The target is a rubrerythrin diiron-binding domain-containing protein from Eubacteriales, or possibly one domain of it. The site of interest is a helical surface where leucines and a tyrosine lie among charged glutamates and lysines.

Target sequence: MSWSIVNFSGEEIIKLSLEMETSGKEFYEKALNYAEEIQLKEMLGYLALEEEKHLKEFKKLGERLTKEFEPNESYAGEYGDYLKSIVNNHVFNLNKVEDLVKGIKTDLDILRFALSFEKDSIMIFQEFENFVSSTGKEIIKELVNEEKGHIKKINALFLLI

The starting design is a 69-residue minibinder: QSDKEAIRIFADAMETLSDPDVSDEEKAETLAFTIKYIEEELEKGPSEDFYILANAFGRFALEVLERQQ

Here is the predicted structure of the unmutated complex.
């Protein structure tokens, strides 16, 4: 997807969010087949369900409420360039889930990839928060809090493996 | 494939169970339908991944119900 600073709208934010959640869900689903420890399998199953739930929430929002993610035009030039840069780095990499899964050799690899994915998602969502209306900010804050919860689960499992 | 369908069904149930605007009666109906779905899949000889997903859903449901008490 080609990005335009002038055309960064609520619909584009929704579409990007759907792509990120889809990539996360696919990673967790596929990694489930490679995980050996039962606690890691259970965490991956939980995270896959959470990402699917987020997909459904974003689809509903995208069908009804484009105004909740209005661009902040006072930042259109510099902020848009920054956002395009971080999105291109992260979203494009997440679209290569199969290549990422092929790199799994141990449960620790799965934990590292999961942590990186959740951290990248938070960073991108926090930037979206600065780009949308007050209603959109509240929705994104809820998503960021949920992704922070995922990081806590992943880190706890690092200590057990 | 059945594991992708399971994820969809369990995620739908999770959304409904966690929604504060959904009545207790509707949440109970959703849980009953989801339990019946699990029973039907168990009769088919499901994958190991299905058991994992069903357990993940069960833990979520218990956490939500405990918060609502």
């Amino acid at each position: 997807m080609s990005w335009s600073i002038v055309n960064f709208s609520g619909e584009e934010i929704i579409k990007l969010s759907l792509e990120m959640e889809t990539s996360g869900k696919e990673f967790y689903e596929k990694a489930l087949n490679y995980a050996e420890e039962i606690q890691l399998k259970e965490m991956l199953g939980y995270l896959a369900l959470e990402e699917e739930k987020h997909l459904k929430e974003f689809k509903k929002l995208g069908e009804r409420l484009t105004k909740e993610f209005e661009p902040n035009e006072s930042y259109a030039g510099e902020y848009g360039d920054y956002l395009k840069s971080i999105v291109n780095n992260h979203v494009f990499n997440l679209n290569k889930v199969e290549d990422l899964v092929k790199g799994i050799k141990t449960d620790l690899d799965i934990l590292r990839f999961a942590l990186s994915f959740e951290k990248d998602s938070i960073m991108i969502f926090q930037e979206f928060e600065n780009f949308v209306s007050s209603t959109g900010k509240e929705i994104i804050k809820e998503l960021v809090n949920e992704e922070k919860g995922h990081i806590k689960k992943i880190n706890a499992l690092f200590l057990l493996i | 494939q059945s594991d992708k369908e399971a994820i969809r069904i369990f995620a739908d149930a999770m959304e409904t169970l966690s929604d504060p605007d959904v009545s207790d009666e509707e949440k109970a109906e959703t849980l009953a339908f989801t339990i019946k779905y699990i029973e039907e899949e168990l009769e088919k000889g499901p994958s190991e991944d299905f058991y994992i997903l069903a357990n993940a859903f069960g833990r979520f449901a218990l956490e939500v119900l405990e918060r609502q008490q």

Every structure and binding outcome here comes from a computed prediction, and none from a measurement. Each step makes one or more swaps in the reference, the best binder so far. The first reference is the starting design, which has no reliable predicted placement on the target.

## Step 1: Helices 1 and 3

Is the Ile7Leu/Phe10Tyr/Glu15Arg/Phe57Leu variant expected to bind less well than the reference?

Result: Yes, weaker binding is expected. Three swaps fall in helix 1, including a charge reversal at position 15, while Phe57Leu removes a ring from helix 3. Neither design has a dependable placement, so contacts cannot explain the decline. The starting design remains the reference.

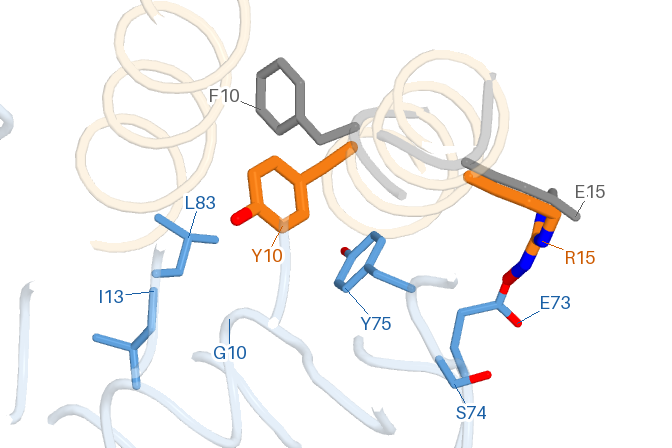
Glu15Arg and Phe10Tyr, with the old binder overlaid on the new pose, showing old side chains in gray, new ones in orange and target residues, including Ile13, Glu73 and Tyr75, in blue. Dashes in these pictures mark polar contacts in a single prediction; the text follows the consensus of the predictions, so the two can differ.

## Step 2: Position 8

Is the Arg8Ser variant predicted to be a stronger binder?

Result: Yes, it is predicted to be stronger. The binder now takes a defined position, with Ser8 in helix 1 hydrogen-bonding to target Lys56. A long, positive arginine would plausibly repel that lysine, whereas a small hydroxyl can accept a bond from it. Arg8Ser is carried forward.

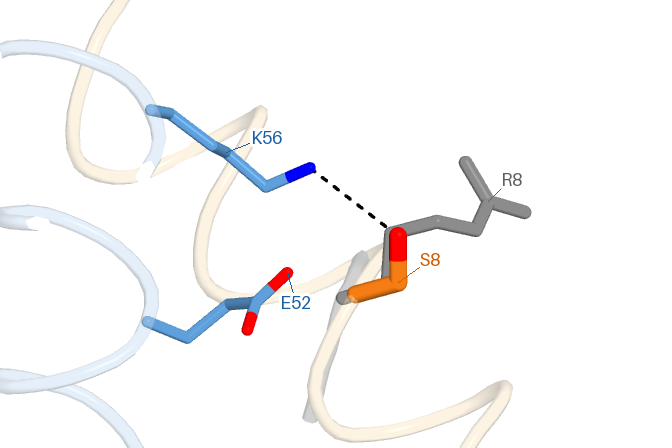
Arg8Ser beside target Glu52 and Lys56.

## Step 3: Position 4

With Lys4Glu, does the modelled binder become less sticky toward the target?

Result: Yes, it is predicted to be far less sticky. Lys4 in helix 1 only grazes target Glu29, yet with glutamate there the binder has no convincing placement. Repulsion between the acidic side chains is a likely cause, since charge can matter even without close packing. Lys4 stays.

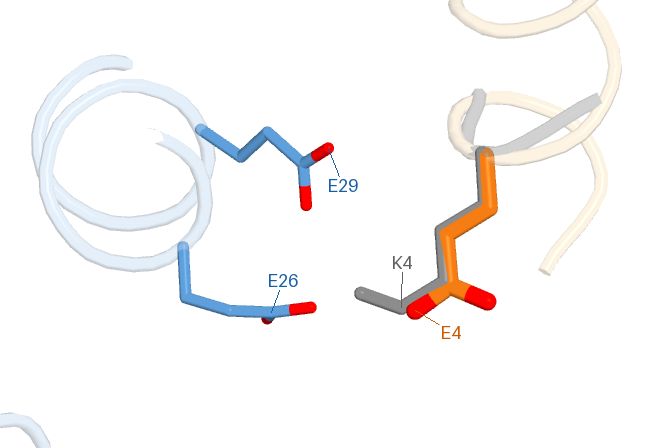
Lys4Glu, overlaid on the earlier pose, near target Glu26 and Glu29.

## Step 4: Position 53

What's the verdict on Leu53Tyr?

Result: Very favourable, with a large gain in predicted binding. Leu53 in helix 3 rests against target Gly45 and Leu49. Tyrosine keeps those contacts and also reaches target Leu32. Because glycine has no side chain, it probably leaves room between the leucines that a broad ring fills well. Tyr53 joins the reference.

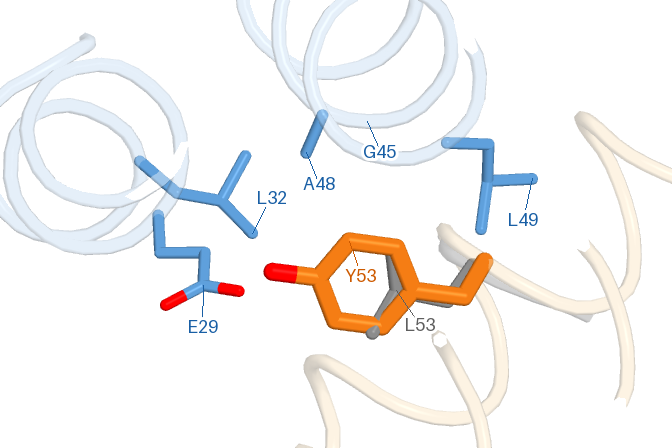
Leu53Tyr among target Glu29, Leu32, Gly45, Ala48 and Leu49.

## Step 5: Along helix 3

True or false: compared with the reference, Ile52Val/Phe57Val/Arg59Tyr/Phe60Met changes predicted binding very little.

Result: False; predicted binding deteriorates sharply. In the reference, Ile52 lies against target Leu32 and Lys41, Phe57 brushes target Leu49, Arg59 forms a salt bridge with target Glu42, and Phe60 meets target Tyr46. The variant cannot be placed reliably. Smaller nonpolar side chains and the lost positive charge may both contribute, but no swap can be singled out. None is kept.

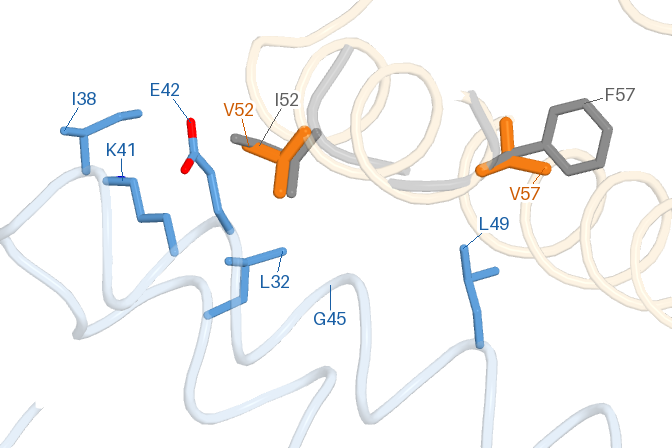
Ile52Val and Phe57Val with target Leu32, Ile38, Lys41, Glu42, Gly45 and Leu49.

## Step 6: Position 14

Would the Met14Thr variant be expected to bind the target less well than the reference?

Result: Yes, much weaker binding is expected. Met14 extends from helix 1 to target Leu49, Glu50 and Lys53, and with threonine the binder loses its defined position. A short, branched, polar side chain probably cannot cover the surface that flexible methionine does. Met14 is retained.

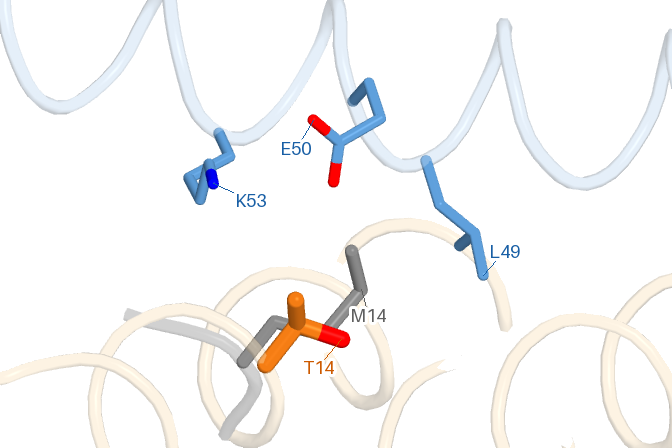
Met14Thr facing target Leu49, Glu50 and Lys53.

## Step 7: Position 57

Is Phe57Asp computed to make a stronger binder?

Result: No, it is computed to be a far weaker one. Phe57 in helix 3 makes only glancing contact with target Leu49, but the aspartate variant has no trustworthy placement. That light contact hardly explains so large a loss. A charge may be costly beside the nonpolar patch, or the ring may support the binder's own fold. Phe57 stays.

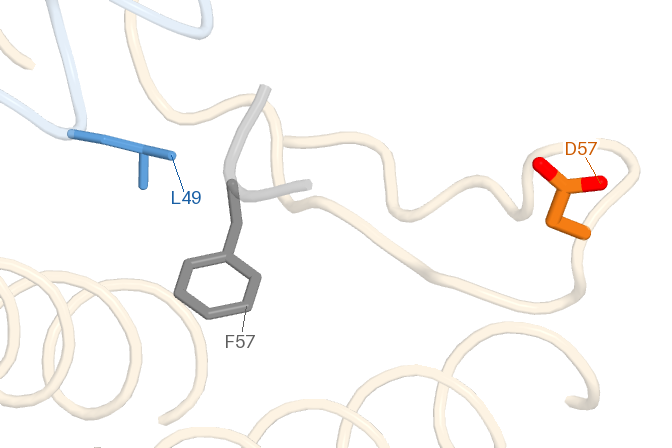
Phe57Asp, overlaid on the earlier pose, near target Leu49.

## Step 8: Position 49

Does Asp49Asn make the modelled binder less sticky toward the target?

Result: No, it is predicted to become stickier. Asp49 in helix 3 sits against target Leu32. Asparagine preserves that contact and adds a hydrogen bond to target Asn33, while binder Glu48 gains a salt bridge with target Lys41. The amide is about the size of the acid but can donate hydrogen bonds, which may explain the gain. Asn49 is carried forward.

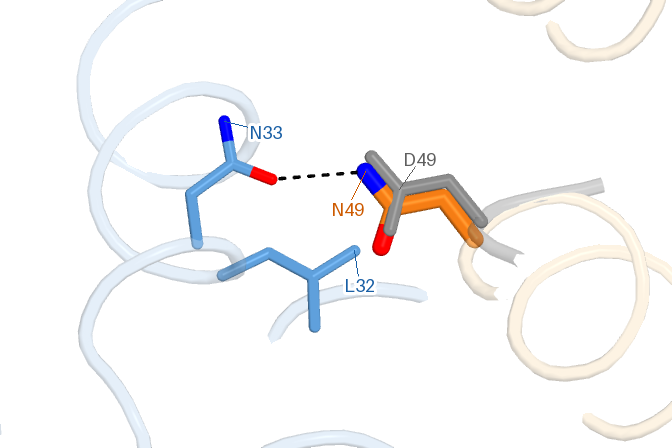
Asp49Asn beside target Leu32 and Asn33.

## Step 9: Position 58

What's the verdict on Gly58Leu?

Result: Neutral, with predicted binding about the same. Neither glycine nor leucine at this helix 3 position keeps up any contact with the target, so the extra bulk apparently adds nothing to the interface. The reference keeps Gly58.

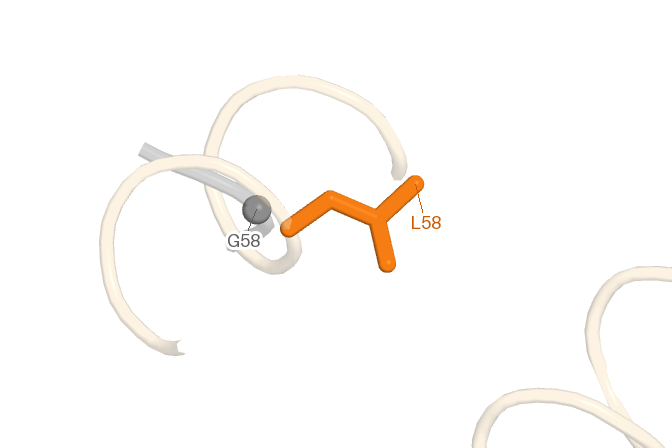
Gly58Leu, with no target residue near enough to be drawn.

## Step 10: Positions 12, 18, 55 and 60

True or false: Asp12Ser/Ser18Asp/Asn55Arg/Phe60His makes little difference to predicted binding.

Result: False; predicted binding improves. In helix 1, Asp12's packing and salt bridge with target Lys56 give way to a hydrogen bond from serine. Ser18 only skims target Lys53, whereas Asp18 forms a salt bridge with it, though close to the like charge of target Glu50.

In helix 3, Arg55 turns asparagine's faint contact with target Glu42 into a salt bridge, and His60 lies against target Tyr46 as phenylalanine does. Elsewhere, Met14 loses its packing with target Lys53, and Glu48 its bridge to target Lys41. The new charge pairs plausibly outweigh the losses, though this step alone cannot divide the credit. All four swaps enter the reference.

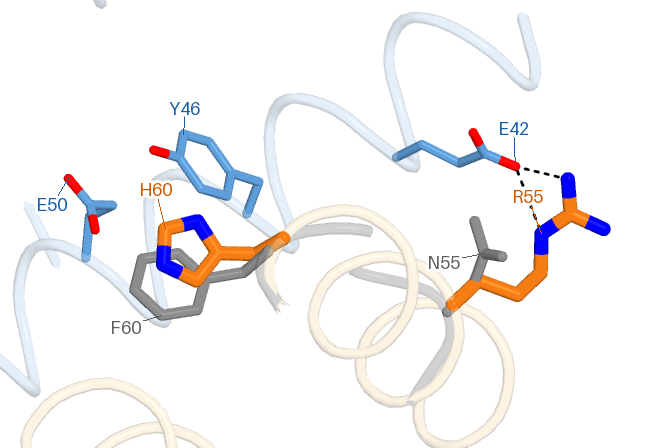
Phe60His and Asn55Arg with target Glu42, Tyr46 and Glu50.

## Step 11: Position 18

Is the Asp18Ser variant expected to bind less well than the reference?

Result: Yes, weaker binding is expected. Restoring serine in helix 1 relieves the like-charge approach to target Glu50, but reduces the salt bridge with target Lys53 to a passing touch. This reversal isolates one swap from step 10 and suggests that the attraction is worth more than the repulsion costs. Asp18 stays.

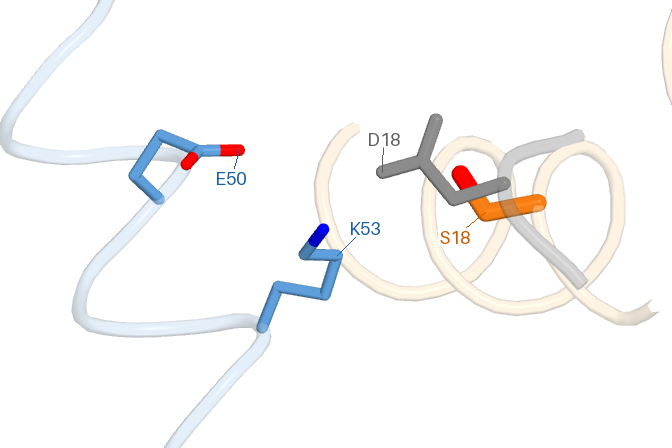
Asp18Ser near target Glu50 and Lys53.

## Step 12: Position 10

Is the Phe10Val variant predicted to bind more strongly?

Result: No, it is predicted to bind much more weakly. Both side chains reach from helix 1 to target Leu49, so the contacts alone do not explain the drop. Valine may cover less of the leucine or leave a gap within the binder. Phe10 is retained.

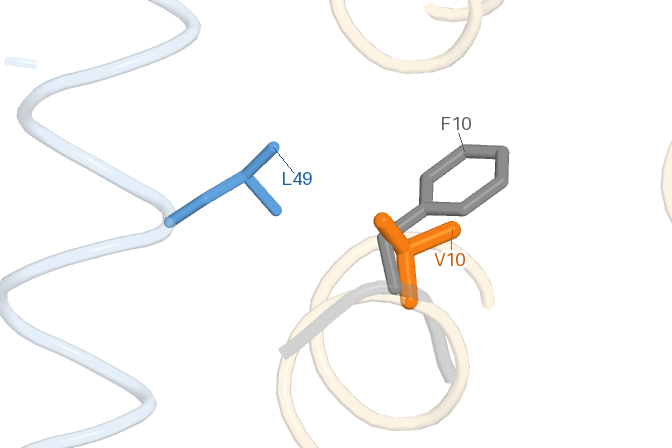
Phe10Val next to target Leu49.

## Step 13: Position 14 again

With Met14Pro, does the modelled binder become less sticky?

Result: Yes, it is predicted to be less sticky. Met14 lies against target Leu49 and Glu50, while proline makes no lasting contact. Other helix 1 contacts shift too. Ser8 gains a backbone hydrogen bond to target Lys56, Ala11 trades target Lys53 for Leu49, Glu15 moves its salt bridge from target Lys60 to Lys53, and Asp18 is no longer close to target Glu50.

Losing methionine's packing could account for both this result and threonine's. The contacts do not settle why proline, which usually disturbs helices, costs less, and the two swaps are made in different references. Met14 stays.

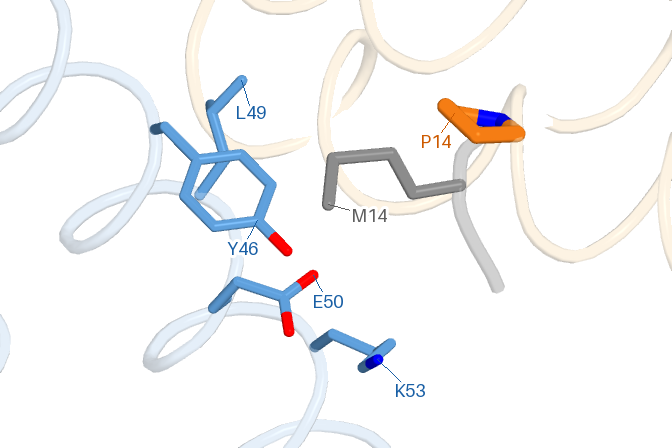
Met14Pro with target Tyr46, Leu49, Glu50 and Lys53.

## Step 14: Position 1

What's the verdict on Gln1Ser?

Result: Neutral. Computed binding is essentially unchanged. This residue sits in a loop at the start of the binder, where neither glutamine nor serine consistently engages the target. The reference keeps Gln1.

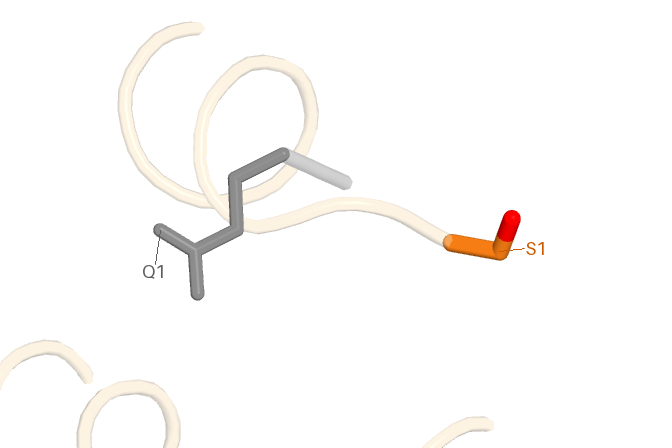
Gln1Ser, with the old binder overlaid on the new pose and no target residue close enough to draw.

## Step 15: Positions 10, 52, 53 and 55

True or false: compared with the reference, Phe10Leu/Ile52Tyr/Tyr53Asp/Arg55Lys hardly changes predicted binding.

Result: False; predicted binding deteriorates greatly. In the reference, Phe10 in helix 1 meets target Leu49. In helix 3, Ile52 contacts target Leu32 and Lys41, Tyr53 covers target Leu32, Gly45 and Leu49, and Arg55 pairs with target Glu42. The variant has no dependable placement. Putting aspartate against the leucines is a plausible cause, although any of the other swaps may contribute. The reference is unchanged.

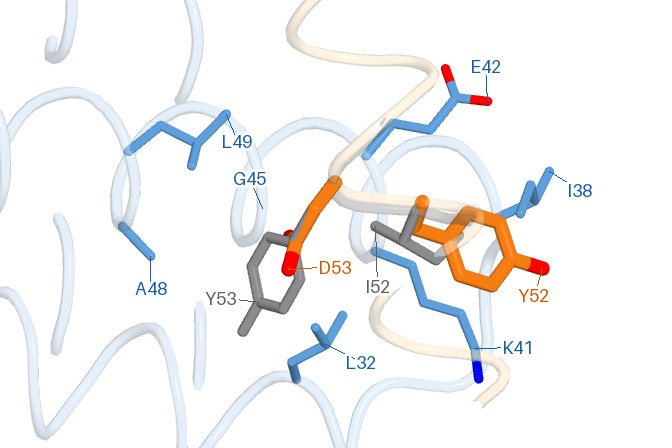
Ile52Tyr and Tyr53Asp, overlaid on the earlier pose, with target residues including Leu32, Lys41, Gly45 and Leu49.

## Step 16: Positions 1, 49, 52 and 53

Would the Gln1Phe/Asn49Met/Ile52Leu/Tyr53Arg variant be expected to bind less well than the reference?

Result: Yes, far weaker binding is predicted. Gln1 has no steady contact to lose, but Asn49, Ile52 and Tyr53 in helix 3 all gather around target Leu32, and the variant cannot be positioned with confidence. Methionine lacks the amide that bonds to target Asn33, leucine reshapes the side chain beside target Lys41, and arginine brings charge to the nonpolar patch. Their separate effects are unknown, and none is kept.

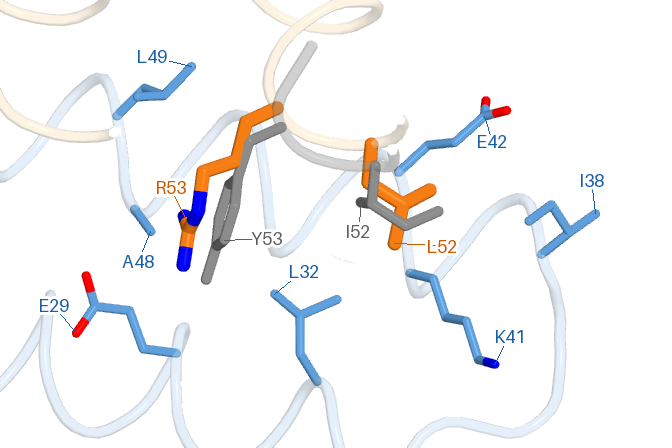
Tyr53Arg and Ile52Leu with target residues including Glu29, Leu32, Lys41 and Leu49.

## The resulting design

The best design is the one from step 10, which carries Arg8Ser/Asp12Ser/Ser18Asp/Asp49Asn/Leu53Tyr/Asn55Arg/Phe60His. It has a confidently modelled interface and is predicted to bind far better than the start.

Final sequence: QSDKEAISIFASAMETLDDPDVSDEEKAETLAFTIKYIEEELEKGPSENFYIYARAFGRHALEVLERQQ

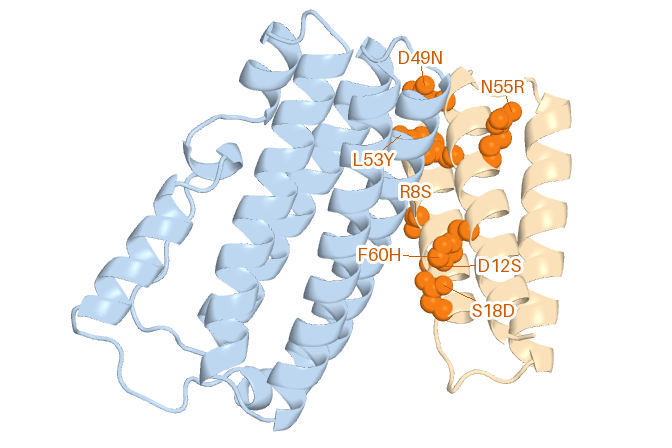
The whole final complex, with the target pale blue, the binder pale orange and side chains that differ from the start as orange spheres.

## What does this target want from a binder?

The predictions favor large, uncharged side chains over the target's leucines. Binder Tyr53 spans target Leu32, Gly45 and Leu49, while an aromatic Phe10 and a long, flexible Met14 also cover Leu49. Binder Ile7, Ala11 and Ile52 extend the packing, and Ala56 and His60 meet target Tyr46, though none of these five is tested alone.

Around that centre, the predictions favor matched polar partners: a small serine at position 8 for target Lys56, an amide at 49 for target Asn33, and an acid at 18 for target Lys53. The final model also pairs binder Ser12 with target Lys56, Glu15 with target Lys60, and Arg55 and Arg59 with target Glu42, with less evidence for each individually.

The predictions argue against shrinking binder Phe10 or Met14 and against acids at positions 4 and 57. Charged residues at 53 are also suspect, although they appear only alongside other swaps. Single swaps at positions 1 and 58, which make no steady contact with the target, offer no predicted gain.